Engineer: Which surface of the target does the binder cover?

Analyst: The target is a gamma-glutamylcyclotransferase from Burkholderiales, and the modelled site centres on a helix, the loop after it and a stretch near the N-terminus. Every structure here, and every call on whether binding rises, falls or holds, is computed rather than measured.

Engineer: The target sequence is: MFSSSTLRRGEANDINRLQPAPRYLGQARIGGVLYDLGPYPGLVLGGAEPVLGEVYAIAPELERQLDVIEEVAPVPSGEYARRHVELVLDGRPLRCLVYEIDPARVRGRPRITTGDWLQRR

The starting minibinder, 63 residues long, is: MKKFKELKSRYIESYPVKIGIAEDEDGEEWFFWVDEDGNEYYIPLSNLSDKAAEKYEKLIEEQ

The two are predicted to dock like this:
């Protein structure tokens, strides 16, 4: 899975605190726009702008927990949706789970022009 | 061998799903849900973001 959000290491919802533990694979960039929602960001996929994120290998049980944390299951909020993206990590193509925010939720919100939640100033 | 005591729950027909809060033997609270096939899933409340935990607790308590 690819995370550009509060699931990143050291952030509010750090994925590394969950069980079964994820395996960190590295950082990657994908095409999209990262929006500042205040306490957390929102990613909208597509376009040429890079968004920096962390890539993890995760077990199915952890994936189910992430779906609950991101409110896409068991009762969807409609704020985030599950998507898959193609990305390159260390020269290797990977297909990764990502949580995309509903574009209507970011209407009028500031863009994080760095593409990096940790450099959102 | 983890044994849970259900504290509160709500059935939501539209998905369908049963969601709730349970307590383990150590007094720790867990969010749980039961899907339409009867599979039960448990996650510690401490693993949820404050936002997600608040959402699910409100949903459990709604009519």
């Amino acid at each position: 899975m690819f995370s550009s959000s509060t699931l990143r290491r050291g952030e509010a919802n750090d994925i590394n605190r969950l069980q079964p533990a994820p395996r960190y694979l590295g950082q990657a960039r994908i095409g999209g726009v990262l929006y500042d929602l205040g306490p957390y960001p929102g990613l909208v996929l597509g376009g040429a702008e890079p968004v920096l994120g962390e890539v993890y290998a995760i077990a199915p049980e952890l994936e189910r927990q992430l779906d609950v944390i991101e409110e896409v299951a068991p009762v969807p909020s409609g704020e985030y949706a599950r998507r898959h993206v193609e990305l390159v990590l260390d020269g290797r193509p990977l297909r990764c789970l990502v949580y995309e925010i509903d574009p209507a939720r970011v209407r009028g919100r500031p863009r994080i022009t760095t593409g990096d939640w940790l450099q959102r100033r | 061998m983890k044994k849970f005591k259900e504290l509160k729950s709500r059935y939501i027909e539209s998905y369908p799903v049963k969601i709730g809060i349970a307590e383990d033997e150590d007094g720790e609270e867990w969010f749980f849900w039961v899907d339409e096939d009867g599979n039960e899933y448990y996650i510690p409340l401490s693993n949820l973001s404050d936002k997600a935990a608040e959402k699910y607790e409100k949903l459990i308590e709604e009519q």

Each variant builds on the best design so far, the parent sequence. Take Y41D, in the binder's fourth strand. The start has no reliable pose, so there are no old contacts to cite. Is the prediction better, worse or a tie?

Analyst: A tie. Trading an aromatic ring for a short acid leaves the placement unresolved, and the parent sequence stays.

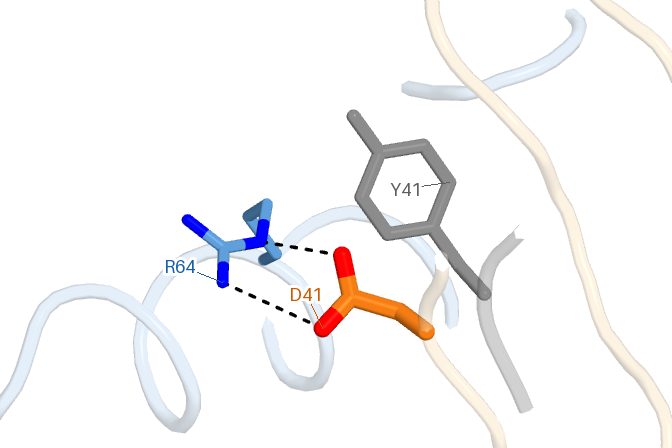
Y41D beside target R64, with the old side chain gray, the new one orange and target residues blue. In every panel, a dashed line is a polar contact in that particular model; the description keeps to bonds found in a majority of the models.

Engineer: L48T/K55Q changes a loop and the helix of this unplaced binder. Is it predicted to attach better?

Analyst: No, less well. There is still no dependable pose, so contacts cannot explain why.

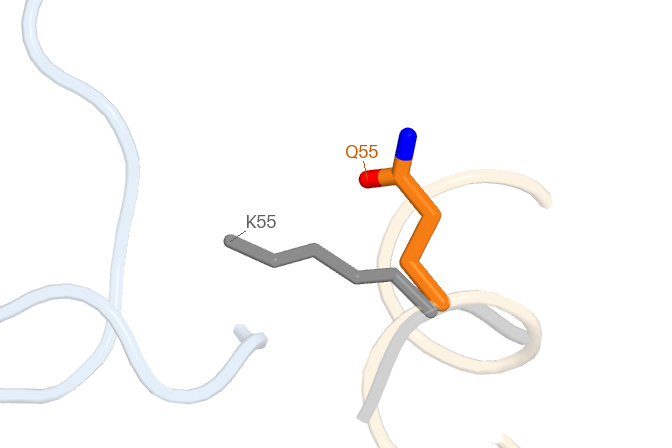
K55Q, with the old binder laid onto the new pose and no target residue near enough to draw.

Engineer: I43N/K55N puts asparagine in the fourth strand and the helix, again with no known contacts. A help, a hindrance or neither?

Analyst: A hindrance to predicted binding. Asparagine generally suits strands less than isoleucine does, but the variant has no settled pose and neither swap is isolated.

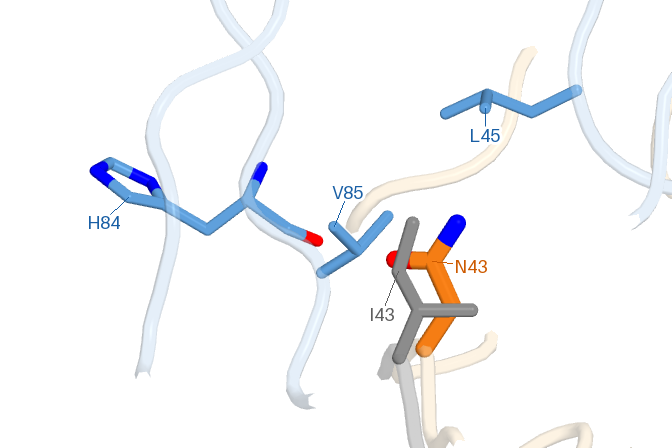
I43N near target L45, H84 and V85, with the old binder laid onto the new pose.

Engineer: Y15W/F31W enlarges rings in a loop and the third strand, neither with an established partner. Briefly, the effect on binding?

Analyst: It impairs it, by prediction. The placement remains uncertain, and so does the cause.

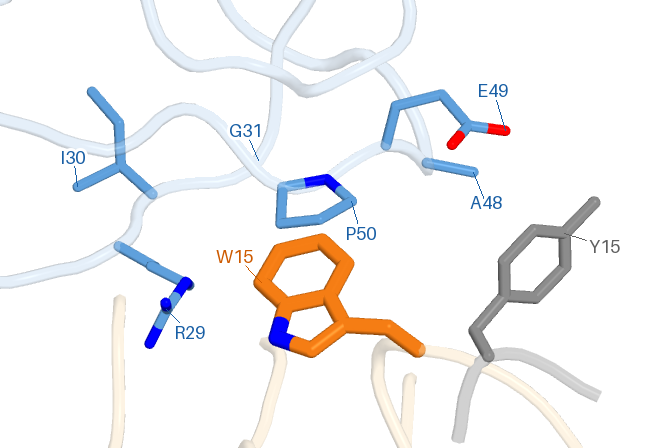
Y15W near target R29, I30, G31, A48, E49 and P50, with the old binder laid onto the new pose.

Engineer: With Y41H, back at that unplaced strand tyrosine, would the binder hold on more firmly?

Analyst: No, about as firmly in the model. H41 only grazes target R64, apparently too little to matter. The start remains the parent sequence.

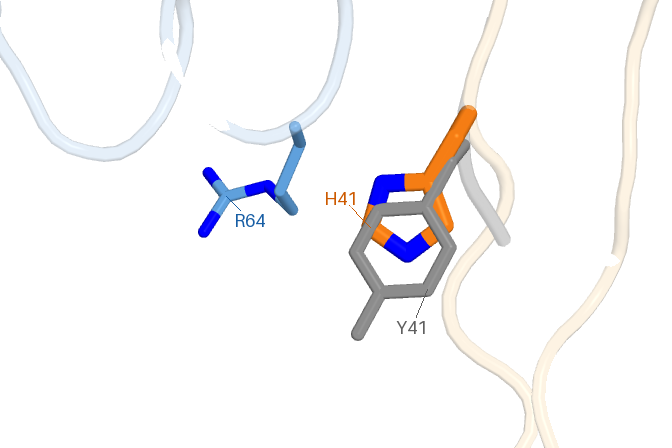
Y41H beside target R64.

Engineer: K55Y/E57L replaces two charged helix residues that have no defined contacts. What's the binding verdict?

Analyst: Favorable: far stronger predicted binding, and this becomes the parent sequence. The binder now has a clear pose. Y55 rests against target E71 and S77 and hydrogen-bonds to the backbone of V75, P76 and S77. Tyrosine plausibly suits this loop because its ring supplies packing while its hydroxyl reaches exposed backbone. L57 makes no lasting target contact, though it may contribute indirectly.

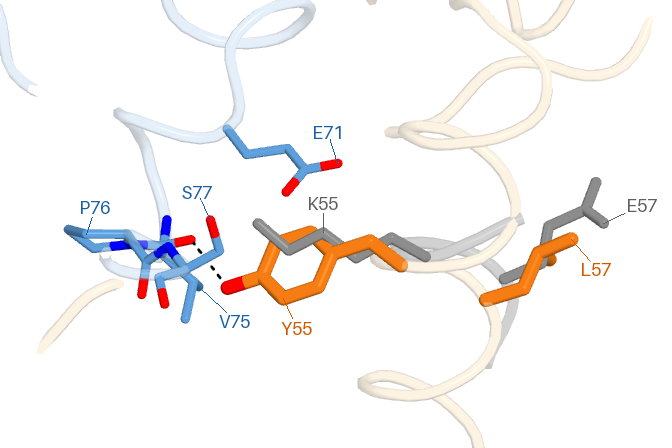
K55Y/E57L with target E71, V75, P76 and S77.

Engineer: P16V/S49H alters two binder loops. P16 lies against target P74 and V75, while S49 brushes N13. Better, worse or a tie?

Analyst: Worse, as computed. H49 packs against N13, but V16 keeps only P74. Binder N47 also loses its hydrogen bond to target Q65, and binder A52 its contact with I69. Those losses probably outweigh the gain.

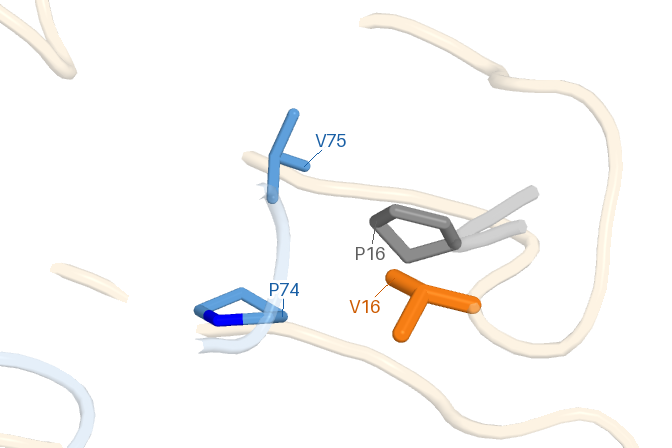
P16V with target P74 and V75.

Engineer: Y56, on the binder's helix, leans on target V68 and hydrogen-bonds to the backbone of V68 and A73. Does the binder attach better after Y56L?

Analyst: No, it is predicted to attach less well. Leucine hardly reaches V68 and has no hydroxyl for those bonds, so being hydrophobic seems insufficient here.

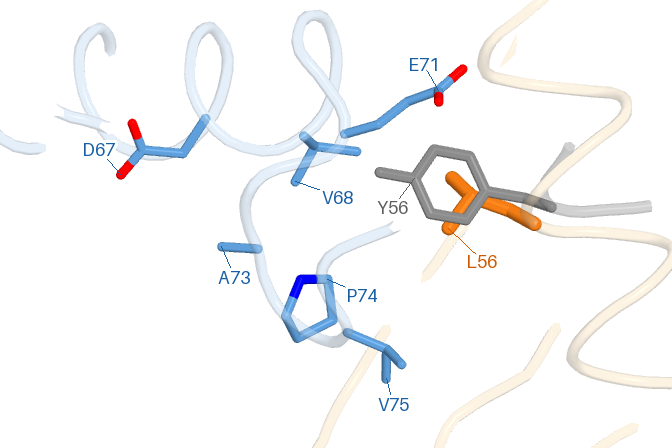
Y56L with target D67, V68, E71, A73, P74 and V75.

Engineer: Binder loop residue Y15 sits against target P74, and helix residue A52 against I69. Is Y15P/A52R a help, a hindrance or neither?

Analyst: A large hindrance in the prediction, with no trustworthy pose left. Arginine may be too bulky where alanine meets I69, and proline removes a large aromatic surface while constraining the loop. Either could be responsible.

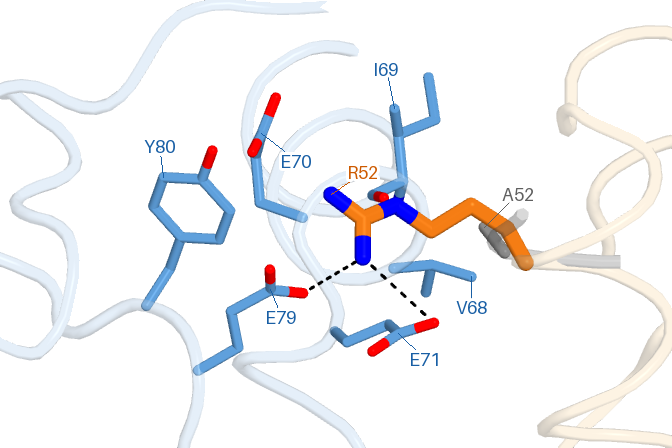
A52R with target V68, I69, E70, E71, E79 and Y80.

Engineer: Binder Y41 skims target R64, while loop residue N47 touches L18 and hydrogen-bonds to Q65. Briefly, Y41E/N47Y and binding?

Analyst: It improves predicted binding, and both swaps join the parent sequence. Y47 lies against L18 and Q65, and its backbone hydrogen-bonds to target R17. E41 still only skims R64. Elsewhere, binder Y15 gains target V75 and P76, while P16 loses P74 and V75, and I43 loses V68. The broad ring at 47 looks the likelier contributor, but the swaps aren't separated.

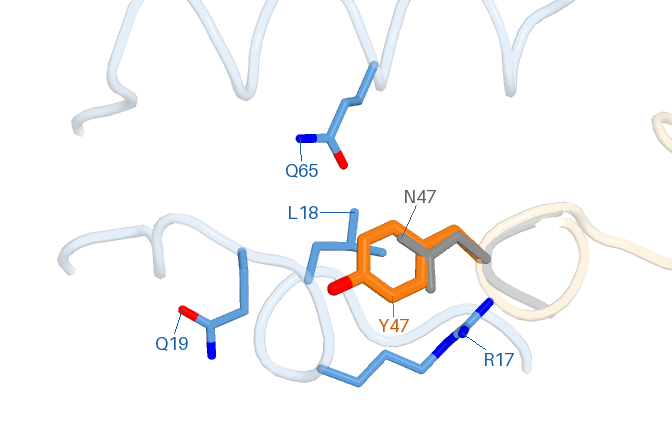
N47Y with target R17, L18, Q19 and Q65.

Engineer: Binder Y55 contacts target E71 and S77 and bonds to the backbone from V75 to S77. Would Y55L hold on more firmly?

Analyst: No, far less firmly in the model, and the pose becomes uncertain. Leucine has neither the ring nor the hydroxyl, which suggests this tyrosine anchors the binder to the target loop.

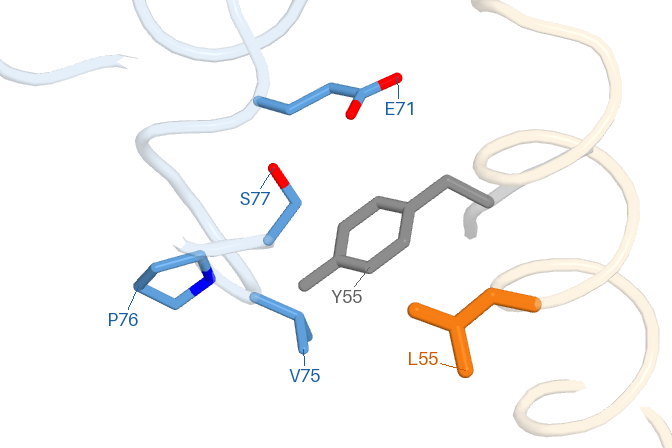
Y55L with target E71, V75, P76 and S77.

Engineer: L48, in a binder loop, presses on target I69. What's the binding verdict on L48V?

Analyst: Unfavorable: weaker predicted binding. V48 only brushes V68 and I69. Valine is also hydrophobic but a carbon shorter, so reach is the likely problem.

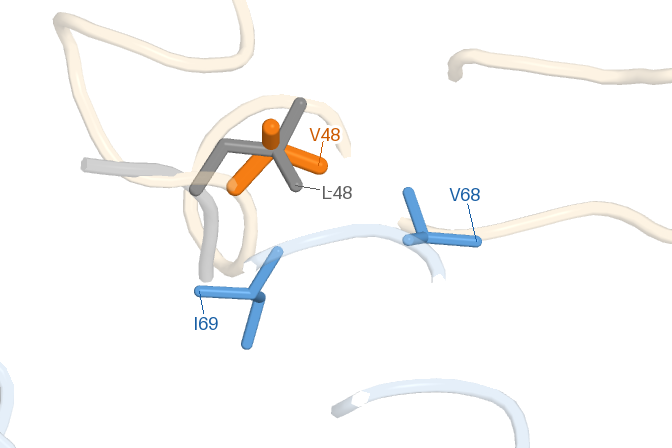
L48V with target V68 and I69.

Engineer: W33, in the binder's third strand, covers target V68 and P74, and I43, in the fourth, meets Q65. How would you tag W33M/I43V: better, worse or a tie?

Analyst: Far worse, as predicted, with no stable placement. Both side chains shrink, which may hollow out the sheet's contact face or loosen the binder's own fold. Their shares are unknown.

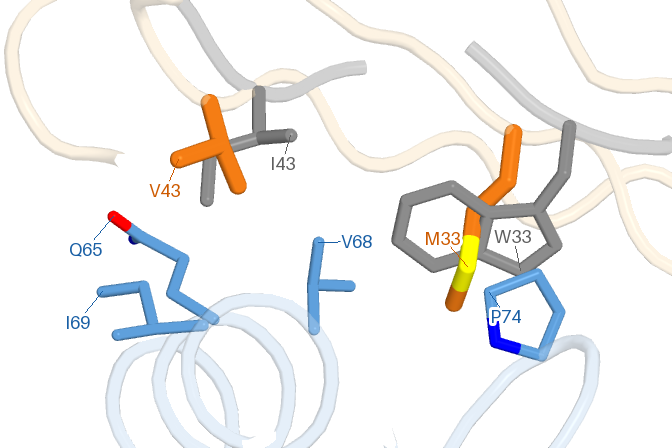
W33M/I43V with target Q65, V68, I69 and P74.

Engineer: On the binder's helix, K51 lies against target Y40 and forms salt bridges with E71 and E79, while Y55 bonds to the target loop's backbone. Does K51A/Y55F attach better?

Analyst: No, it is expected to attach far less well. A51 scarcely reaches E71, and F55 packs against V75, P76 and S77 without hydrogen bonds. Binder V17 gains target P74 and E41 bridges to R64, but Y47 loses Q65 and A52 loses I69. The new contacts apparently cannot replace the lost polar bonds, though neither swap can be blamed alone.

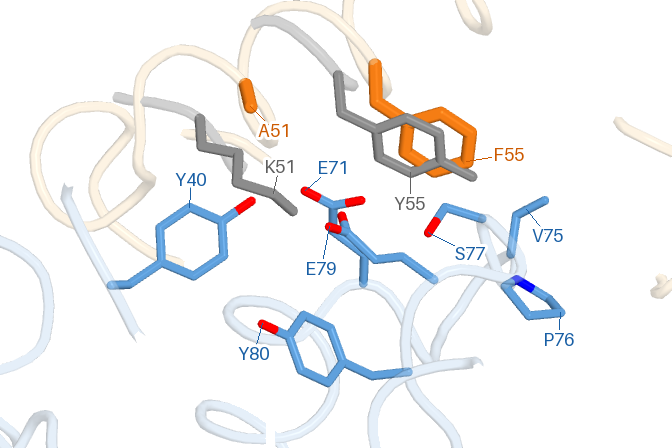
K51A/Y55F with target Y40, E71, V75, P76, S77, E79 and Y80.

Engineer: F31V/Y55F removes that same backbone-bonding hydroxyl, along with a strand ring that rests on target V68 and P74. A help, a hindrance or neither?

Analyst: A large hindrance to computed binding, and the pose is no longer clear. Both variants with F55 fare badly, which fits a role for the hydroxyl, but each carries another swap that could explain the drop.

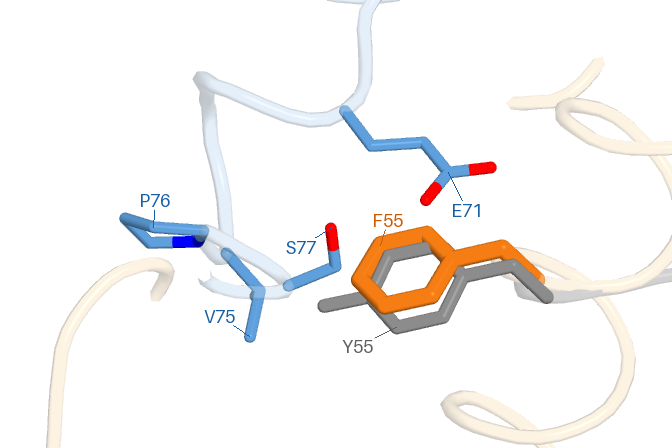
Y55F with target E71, V75, P76 and S77, the variant laid onto the earlier design's pose.

Engineer: In the parent sequence, strand residue I43 contacts target Q65. Briefly, I43M and binding?

Analyst: It improves it in the model, and M43 is carried forward. Methionine keeps Q65 and adds V68 and I69, probably because its longer, flexible chain can follow the target helix. Binder E41 also gains a salt bridge with target R64, and Y47 a hydrogen bond to the backbone of Q19.

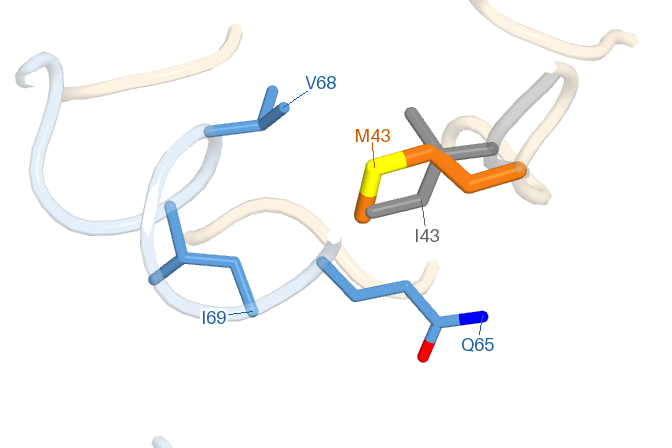
I43M with target Q65, V68 and I69.

Engineer: Binder K51 touches target Y40 and pairs with E71 and E79. Y56 packs against V68 and P74 and bonds to the backbone of V68 and A73. Would K51E/Y56L hold on more firmly?

Analyst: No, far less firmly by prediction. E51 keeps Y40 but loses the salt bridges, and L56 just grazes V68. Y56L alone already hurts an earlier parent sequence, and placing an acid near the target's glutamates probably adds repulsion.

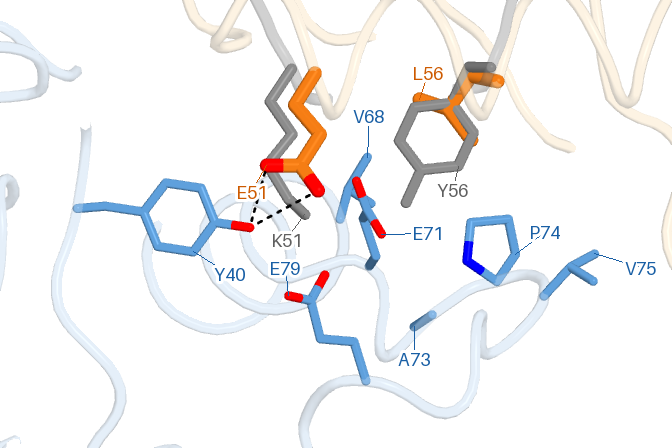
K51E/Y56L with target Y40, V68, E71, A73, P74, V75 and E79.

Engineer: Which design comes out best overall?

Analyst: The one carrying Y41E/I43M/N47Y/K55Y/E57L, which has a well-defined modelled interface and is predicted to bind far better than the start. Its sequence is: MKKFKELKSRYIESYPVKIGIAEDEDGEEWFFWVDEDGNEEYMPLSYLSDKAAEYYLKLIEEQ

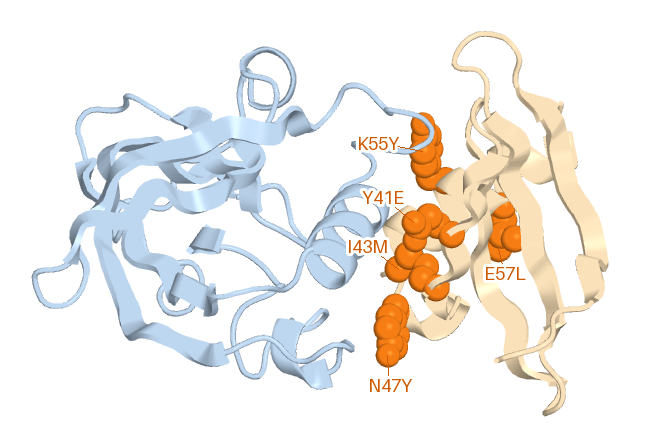
The final complex, with the target pale blue, the binder pale orange and side chains that differ from the start as orange spheres.

Engineer: What does this target want from a binder?

Analyst: The predictions favor a hydrophobic centre over target V68, I69, P74 and V75. Binder F31 and W33 supply aromatic surface, M43 and L48 supply reach, and small A52 fits against I69, while Y15, I19 and L59 gather around V75. They also favor tyrosines that both pack and hydrogen-bond to target backbone. Single swaps support this at 55 and 56, and Y47 plays a similar part at target L18 and Q19.

Charges are best matched, with binder K51 facing target E71 and E79. Binder E41 pairs with R64, though the ties at that position in the starting design leave its value less certain.

The predictions argue against leucine at 55 or 56 and a shorter side chain at 48. On the weaker evidence of paired swaps, they also discourage shrinking 31 or 33, crowding 52, and removing or reversing the positive charge at 51.